Reshaping a nanobody against a HIT domain protein

The target, a HIT domain-containing protein from Eubacteriales, has the sequence MMENTCIICAKQANSPDIVWQDELVSISHMVRHPDGTDNYLGYYMLETRRHVKGMYDATEEEMAAVGVMLRRLSRAMKQVLGAAHVYAFFIGEGVDHLHAHVVARYPDTPRAYWGPAVDEWPEAPRGSLKDIRKLDADIRNVLLEQPRDLD

The starting binder, a nanobody of 122 residues, has the sequence QVQLQESGGGSVQPGGSLTLSCAASGYTFDTYYSGWFRQAPGKENEGVAAISDSGGSATYADSVKGRFTISRDNAKDTVYLRMNSLKPEDTAIYYCASLAHGPSRLELREYWGQGTQVTVSS

Predicted starting complex, target first:
């Protein structure tokens, strides 16, 4: 609901950054520099639709939906981006709305940049807002085409 | 440290207009989303409008749709709320908020202003 208590709630109503949204989860690409060309490609935010502070306040159905979408999103990211690995970080100390940073690790990423530093690699694939929108369209298409009777 | 500062509040008669501004100061953040919230006496905080940092999309609460307009000037790091056709029920403290990077790289932070009073009365 738009009248909810935080910016993540408000964003989910009609943001152009949203790649996927259903009854329980919302997915959008991180846009650090909308006017720049240095945005890390393959950095998604996965959020619950309902305003809950953390996993401990989410329902089992909500957490199951999060888990399913983490699997689906990570597979799409490997397919579309050629990621070698996909991280999911649940931190949540600055916003009281459950979210995960879902970030691609590219094959040539130096070990020093693995884990929390993954998007600091200067030579990582980066792009403009236009590049992000193209990527988002590709990810969305893969998510829409995934067989629902196979894992 | 980032501060958000609202301005432009005040008293108006029903049907009047006001424009609120929210300026960011301190060190520069690239914000992802910014928005306006309001809290009337004895009521819960509610979202009024939100805008993506790209400025391409805005969302509004049903109660203000068609009357309020949110916009952003990226060159000035300022978000605006133009309020037209004001009603007594719009009386509230209005807060701006932004979703931006926190001190930690993987941390999103919600920053809030201190609020500005809008009063609509005959």
């Amino acid at each position: 609901m738009m009248e909810n208590t935080c910016i993540i709630c408000a964003k989910q109503a009609n943001s152009p950054d949203i790649v996927w949204q259903d009854e329980l989860v919302s997915i959008s690409h991180m846009v650090r520099h909308p006017d720049g060309t240095d945005n890390y490609l393959g950095y998604y935010m996965l959020e619950t639709r309902r305003h809950v502070k953390g996993m401990y306040d989410a329902t089992e159905e909500e957490m199951a939906a999060v888990g399913v979408m983490l699997r689906r999103l990570s597979r799409a990211m490997k397919q579309v981006l050629g990621a070698a690995h996909v991280y999911a970080f649940f931190i949540g100390e600055g916003v009281d709305h459950l979210h995960a940073h879902v970030v691609a690790r590219y094959p040539d990423t130096p070990r020093a940049y693995w884990g929390p530093a993954v998007d600091e690699w200067p030579e990582a694939p980066r792009g403009s807002l236009k590049d992000i929108r193209k990527l988002d369209a590709d990810i969305r298409n893969v998510l829409l085409e995934q067989p629902r009777d196979l894992d | 440290q980032v501060q958000l500062q609202e301005s432009g509040g005040g008293s108006v008669q029903p049907g009047g207009s006001l424009t609120l501004s929210c300026a960011a100061s301190g060190y520069t953040f690239d914000t992802y989303y910014s928005g306006w919230f309001r809290q009337a006496p004895g009521k819960e905080n509610e979202g009024v409008a939100a805008i993506s940092d790209s400025g391409g999309s805005a969302t509004y609460a049903d109660s203000v749709k068609g009357r309020f307009t949110i916009s952003r000037d990226n060159a000035k790091d300022t978000v605006y709320l133009r309020m037209n056709s004001l009603k007594p029920e719009d009386t509230a403290i209005y807060y701006c908020a932004s979703l931006a990077h926190g001190p930690s790289r993987l941390e999103l932070r919600e920053y809030w202003g201190q609020g500005t009073q809008v009063t609509v009365s005959s």

Residues are numbered sequentially along each chain, without an antibody numbering scheme. At the start, the binder's CDR1, CDR2 and framework F37 meet the target's N-terminal stretch from T5 to D17, and both CDRs also touch its loop from M30 to P34. CDR3 reaches the target's strand residues M45, F89 and H101, along with I7, G94, D119 and E120. All structures and binding effects are computed from modelled interfaces, not measured. Each trial mutates the current lead, and its mutations carry forward only if it becomes the new lead.

Trial 1 makes S104G in CDR3, and predicted binding is weaker than for the starting design. The serine has no persistent target contact, yet the variant cannot be placed reliably on the target. Glycine may make the loop more flexible, but the contacts offer no explanation.

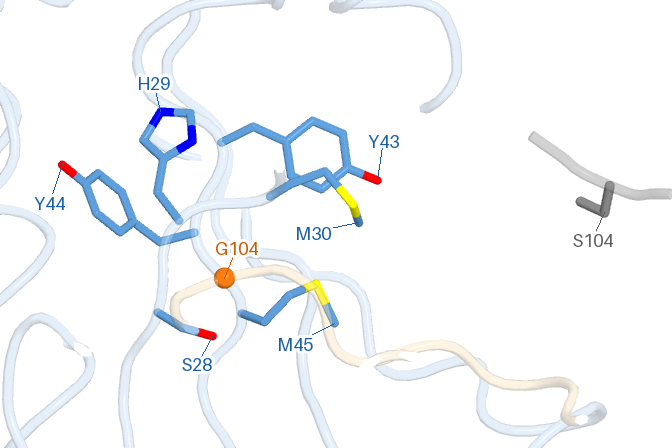
S104G, overlaid on the earlier pose near target M30, Y43 and M45, with the old side chain gray, the new orange and target residues blue. Throughout, dashed lines are the polar contacts of just the one model drawn; the description keeps to bonds found in a majority of the models.

Trial 2, D53S+A58T+E110Q, is probably a better binder by prediction and becomes the current lead. In CDR2, S53 stays against target P34 and adds a hydrogen bond to the backbone of target V31, while T58 makes no lasting contact. In CDR3, Q110 keeps the glutamate's contacts and also bonds to the backbone of target T5. An amide can donate hydrogen bonds where a carboxylate cannot, which may help, though no mutation is isolated here.

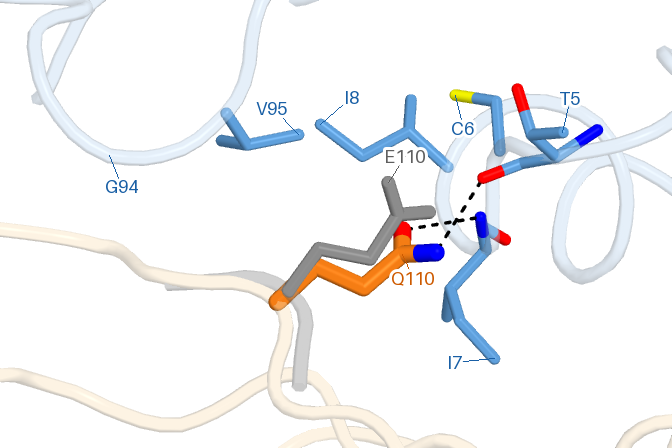
E110Q with target T5, C6, I7 and G94.

Checked in silico, S52N+R105N+Q110Y in trial 3 looks like a step down. Binder N52 gains a hydrogen bond to target D17, but the neutral N105 gives up the salt bridge to target D119. Y110 leans on target V95 and loses the bonds to the backbones of target T5 and G94. These losses plausibly outweigh the gains.

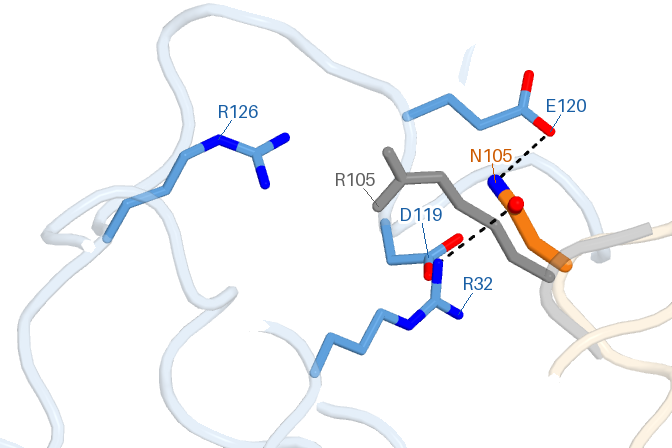
R105N with target R32, D119, E120 and R126.

Under S54G+L106P in trial 4, predicted binding is severely impaired, and no dependable pose emerges. Binder S54 only grazes the target, whereas L106 rests against target F89 and P116 and hydrogen-bonds through its backbone to target H101. Proline lacks an amide hydrogen and restricts the backbone, so it is the likelier culprit.

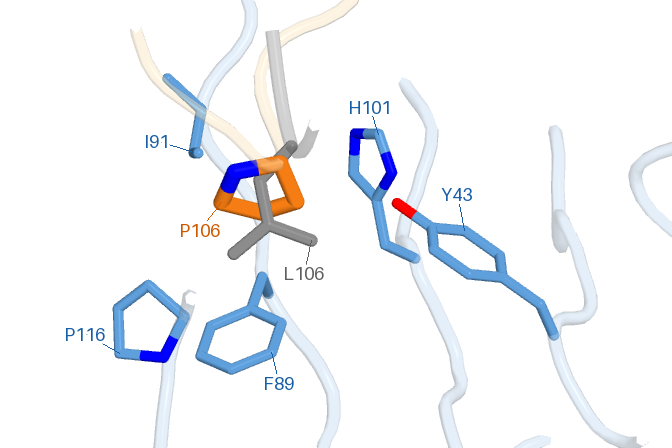
L106P with target Y43, F89, H101 and P116.

With Y33R+G35T in trial 5, the modelled hold on the target loosens sharply, leaving the pose uncertain. In the lead, CDR1's Y33 lies against target I7 and K11 and hydrogen-bonds to D17, while binder G35 just brushes I7. Arginine would bring positive charge beside that lysine, and threonine may crowd the isoleucine.

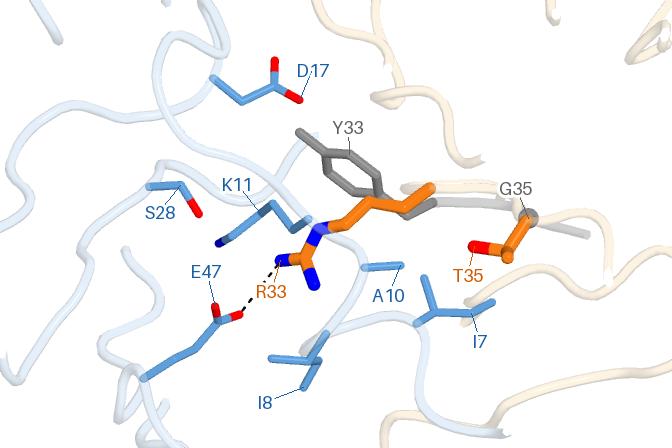
Y33R+G35T with target I7, K11 and D17.

With Y33W+G35D+L99D in trial 6, predicted binding is far weaker than for the current lead, again without a trustworthy pose. Tryptophan removes the tyrosine's hydroxyl, and CDR3's L99 normally covers target I7, I8 and V95. Burying aspartates against this hydrophobic patch is probably costly.

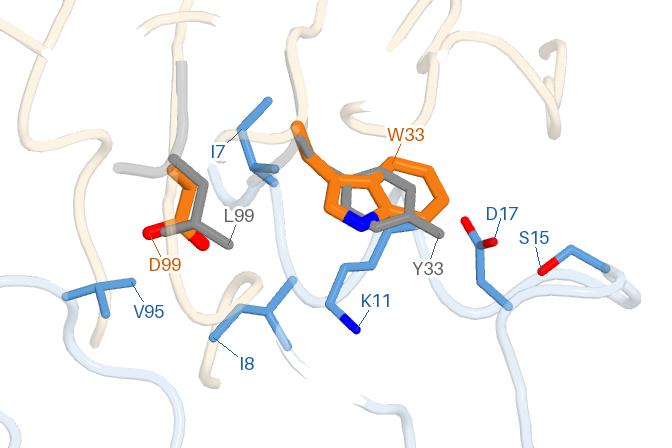
Y33W+L99D, overlaid on the earlier pose, with target I7, I8, K11 and V95.

Trial 7, Y33D+G56Y, is predicted to be a much worse binder and finds no settled placement. D33 removes the ring from target I7 and K11 and would put an acid near target D17. Y56 adds bulk where CDR2 skims target P16. Either could be responsible.

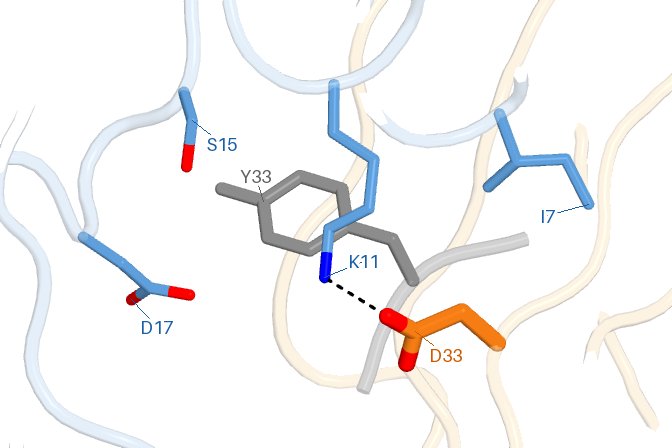
Y33D with target I7, K11, S15 and D17.

In silico, F29K+S104G in trial 8 looks like an upgrade, and it becomes the current lead. CDR1's F29 has no regular contact, whereas K29 hydrogen-bonds through its backbone to target H33. G104 makes no steady contact, but neighbouring R105 shifts away from the like charge of target R32 toward P116 and A117. Since S104G alone fares worse in trial 1, its effect seems to depend on context, or the other mutation compensates.

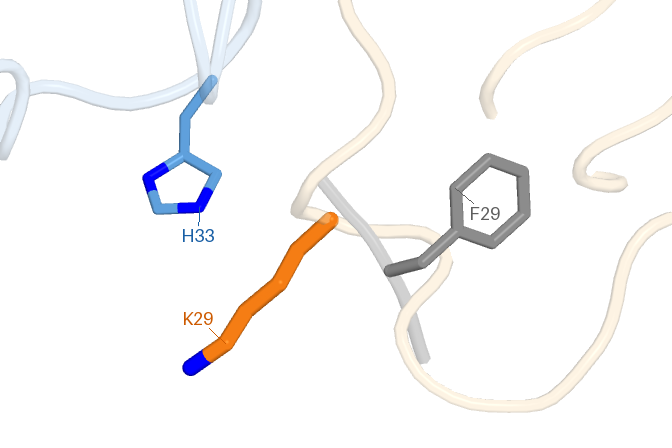
F29K with target H33.

Predicted binding under L106M in trial 9 is improved, giving a new lead. Methionine keeps the leucine's contacts with target Y43, F89, H101 and P116, including the backbone hydrogen bond, and also reaches target V103. This mutation stands alone, so the gain is its own, perhaps because a flexible, unbranched chain fits the pocket more comfortably.

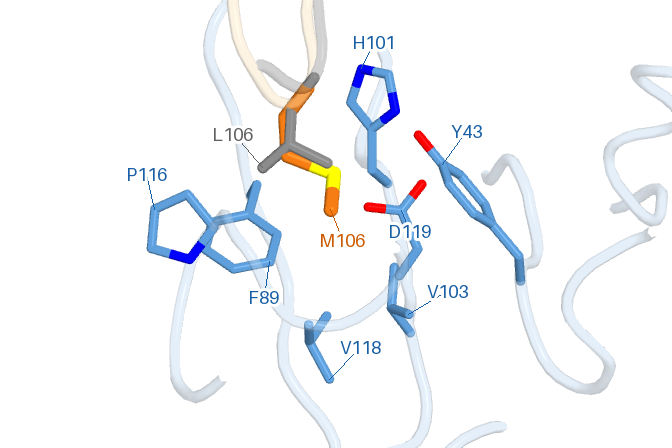
L106M with target Y43, F89, H101, V103 and P116.

With G35D+R105I+M106Q in trial 10, the computed hold loosens greatly. The polar Q106 largely leaves the pocket, and I105 takes its place against target Y43, F89 and V103, abandoning the salt bridge to target E120. Binder D35 presses on target I7, and CDR2 loses its contacts with target A10. Filling the pocket is apparently not enough when the surrounding interface is disturbed.

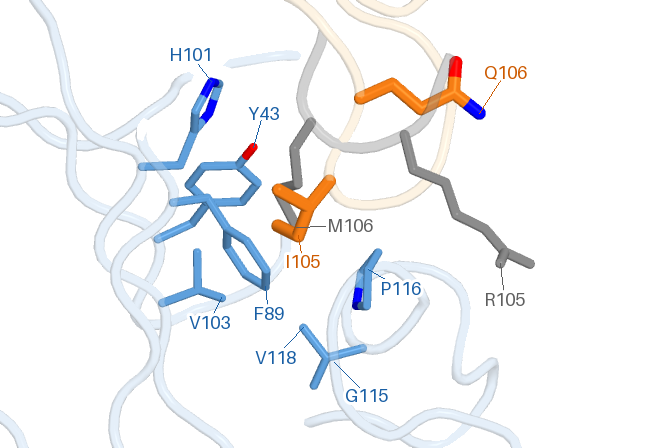
R105I+M106Q with target Y43, F89, H101, V103 and P116.

With Y33F+H101Y+R105T in trial 11, predicted binding is far weaker than for the current lead. F33 retains the contacts with target I7 and K11. Binder Y101 touches target Y43 but loses the histidine's hydrogen bond to target R32, and T105 loses hold of the target, salt bridge included. The lost polar contacts are a plausible cause.

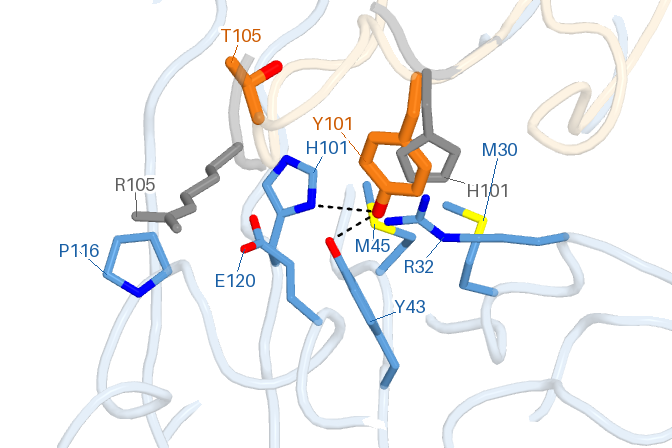
H101Y+R105T with target M30, R32, Y43 and E120.

Trial 12, Y33L+R105K, is probably a much poorer binder, according to the prediction. K105 keeps the salt bridge to target E120, though it no longer touches A117. L33 stays on target I7 but trades K11 for I8. Preserving the charge does not rescue the pair, which suggests that the aromatic ring or the arginine's shape matters.

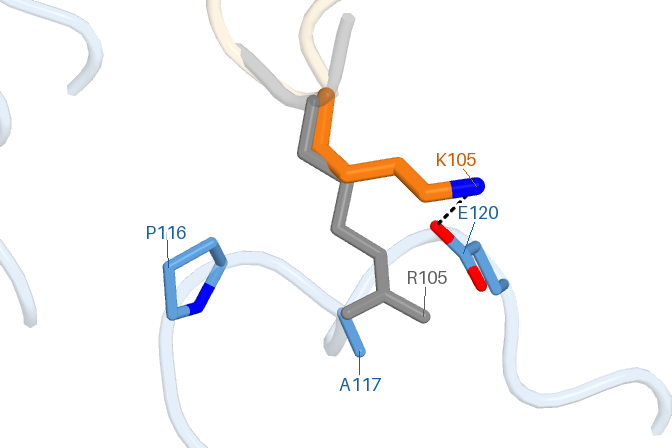
R105K with target P116, A117 and E120.

Checked in silico, T31I+G56D+R109K in trial 13 looks like a step up, and it becomes the current lead. I31 in CDR1 remains at the fringe of target V31 and R32, and K109 in CDR3 rests on target G94 as the arginine does. D56 even sits near the like charge of target D17. Framework N45 gains a hydrogen bond to target N4, but others are lost, so the contacts do not explain the result.

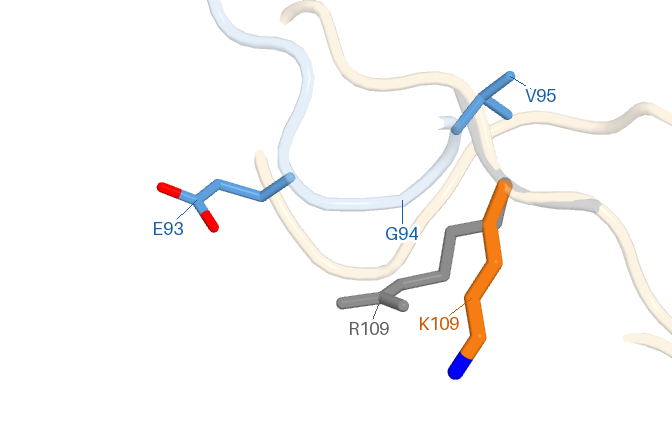
R109K with target E93, G94 and V95.

Under L99V+Q110D in trial 14, predicted binding is badly impaired. V99 still touches target I7 and adds V95. The shorter D110, however, loses the glutamine's hydrogen bonds to the backbones of target T5 and I7. Both reach and a donor group seem useful here.

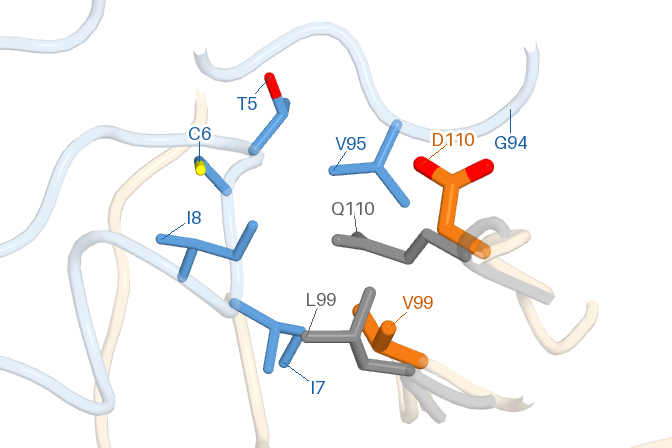
L99V+Q110D with target T5, I7, G94 and V95.

With M106L+K109R+Q110E in trial 15, which restores the starting residues at these positions, the modelled hold loosens markedly. L106 gives up target V103 while touching I91, and R109 stays on target G94. E110 regains a backbone bond with G94 but loses the bond to target T5. The result agrees with trials 2 and 9, without showing which reversal costs most.

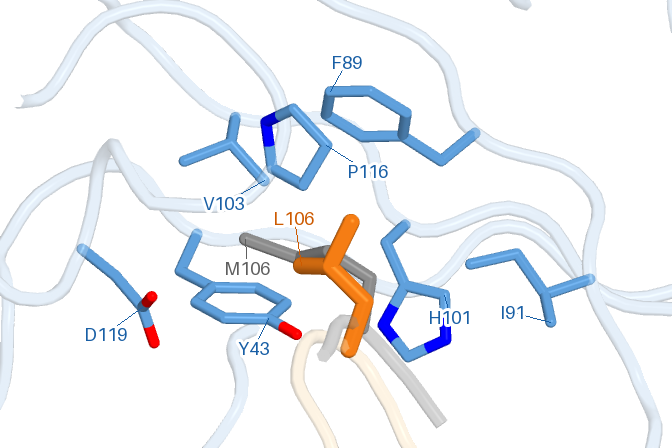
M106L with target Y43, F89, I91, H101 and V103.

With S57T+R105K+E107G in trial 16, predicted binding is far weaker than for the current lead. T57 stays against target P16 but drops the hydrogen bond to S15. K105 moves from target E120 to R32, exchanging a salt bridge for a positive neighbour. Binder E107 has little contact to lose, although glycine could slacken CDR3.

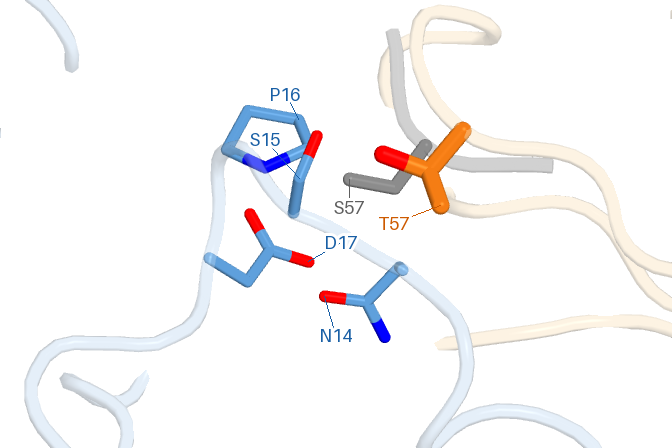
S57T with target N14, S15 and P16.

Trial 17, S54G+T59L+E107M, is expected to be a much worse binder. G54 remains peripheral, and M107 gains contact with target E93. L59 still touches target K11 and A13 but has no hydroxyl to bond to the backbone of A10. That is the clearest loss, though S54G also appears in the unfavorable trial 4.

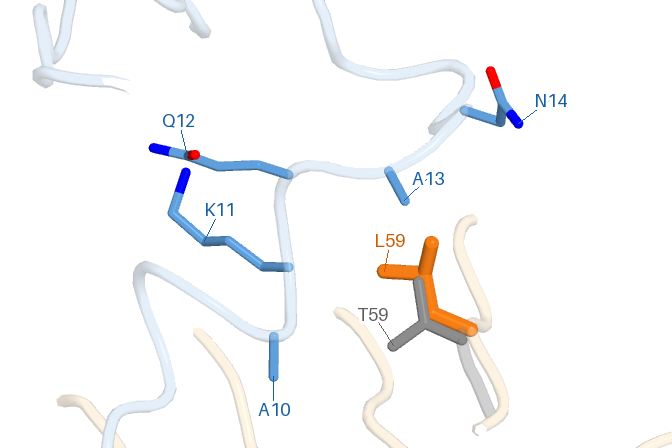
T59L with target A10, K11 and A13.

In silico, S57G+A100V+M106A in trial 18 looks like an upgrade and becomes the lead. G57 gives up the bond to target S15, and V100 has no stable contact. A106 touches less of the pocket but keeps target F89 and the backbone bond to target H101. Elsewhere, binder D56 settles on target P16, K29 and H101 regain bonds to target H33 and R32, and R105 leaves target P116, A117 and E120. The loops may be seating better overall, but no single mutation can take the credit.

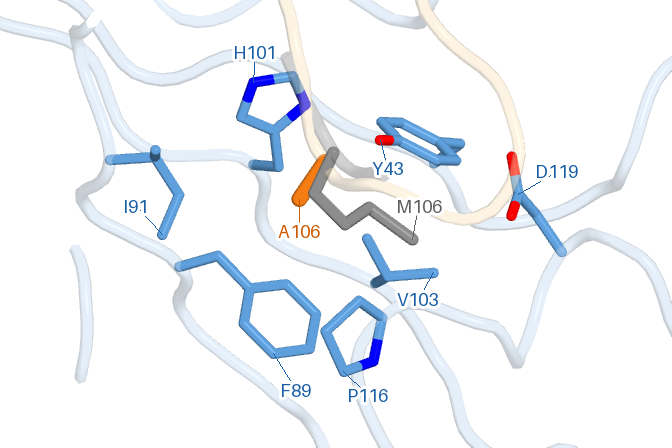
M106A with target Y43, F89, H101 and V103.

This design is the best overall, with a confidently modelled interface and far stronger predicted binding than the start. It carries F29K+T31I+D53S+G56D+S57G+A58T+A100V+S104G+L106A+R109K+E110Q, and its sequence is QVQLQESGGGSVQPGGSLTLSCAASGYTKDIYYSGWFRQAPGKENEGVAAISSSGDGTTYADSVKGRFTISRDNAKDTVYLRMNSLKPEDTAIYYCASLVHGPGRAELKQYWGQGTQVTVSS

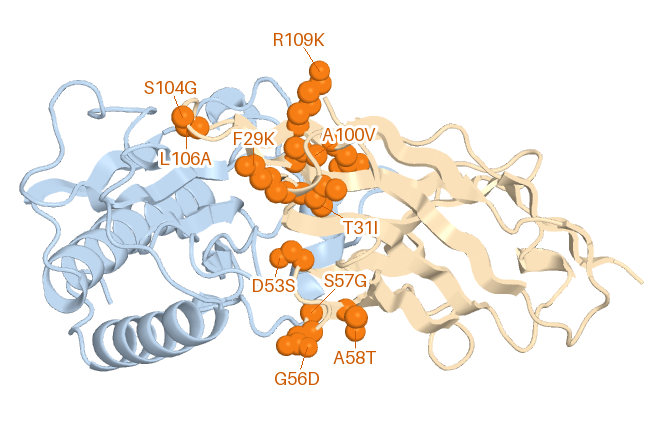
The final complex, with the target pale blue, the binder pale orange and side chains that differ from the start as orange spheres.

The predictions favor a binder that covers target I7 with the hydrophobic faces of Y33, F37 and L99, while Y33 also bonds to target S15 and D17. They favor hydrogen-bonding side chains that meet the target's backbone: S53 at V31, T59 at A10, and Q110 at T5 and I7. Binder D30 and H101 engage target R32. Position 106 appears to need a nonpolar side chain and a backbone able to bond to target H101, with methionine preferred to leucine and alanine sufficient in the final setting. Arginine is the safest choice at 105, although its salt bridge is absent from the final interface.

The changes to avoid are replacing Y33, adding side chains at G35, placing acids near target I7, and putting proline or glutamine at 106. Each of these is tested only alongside other mutations, so these cautions remain inferences.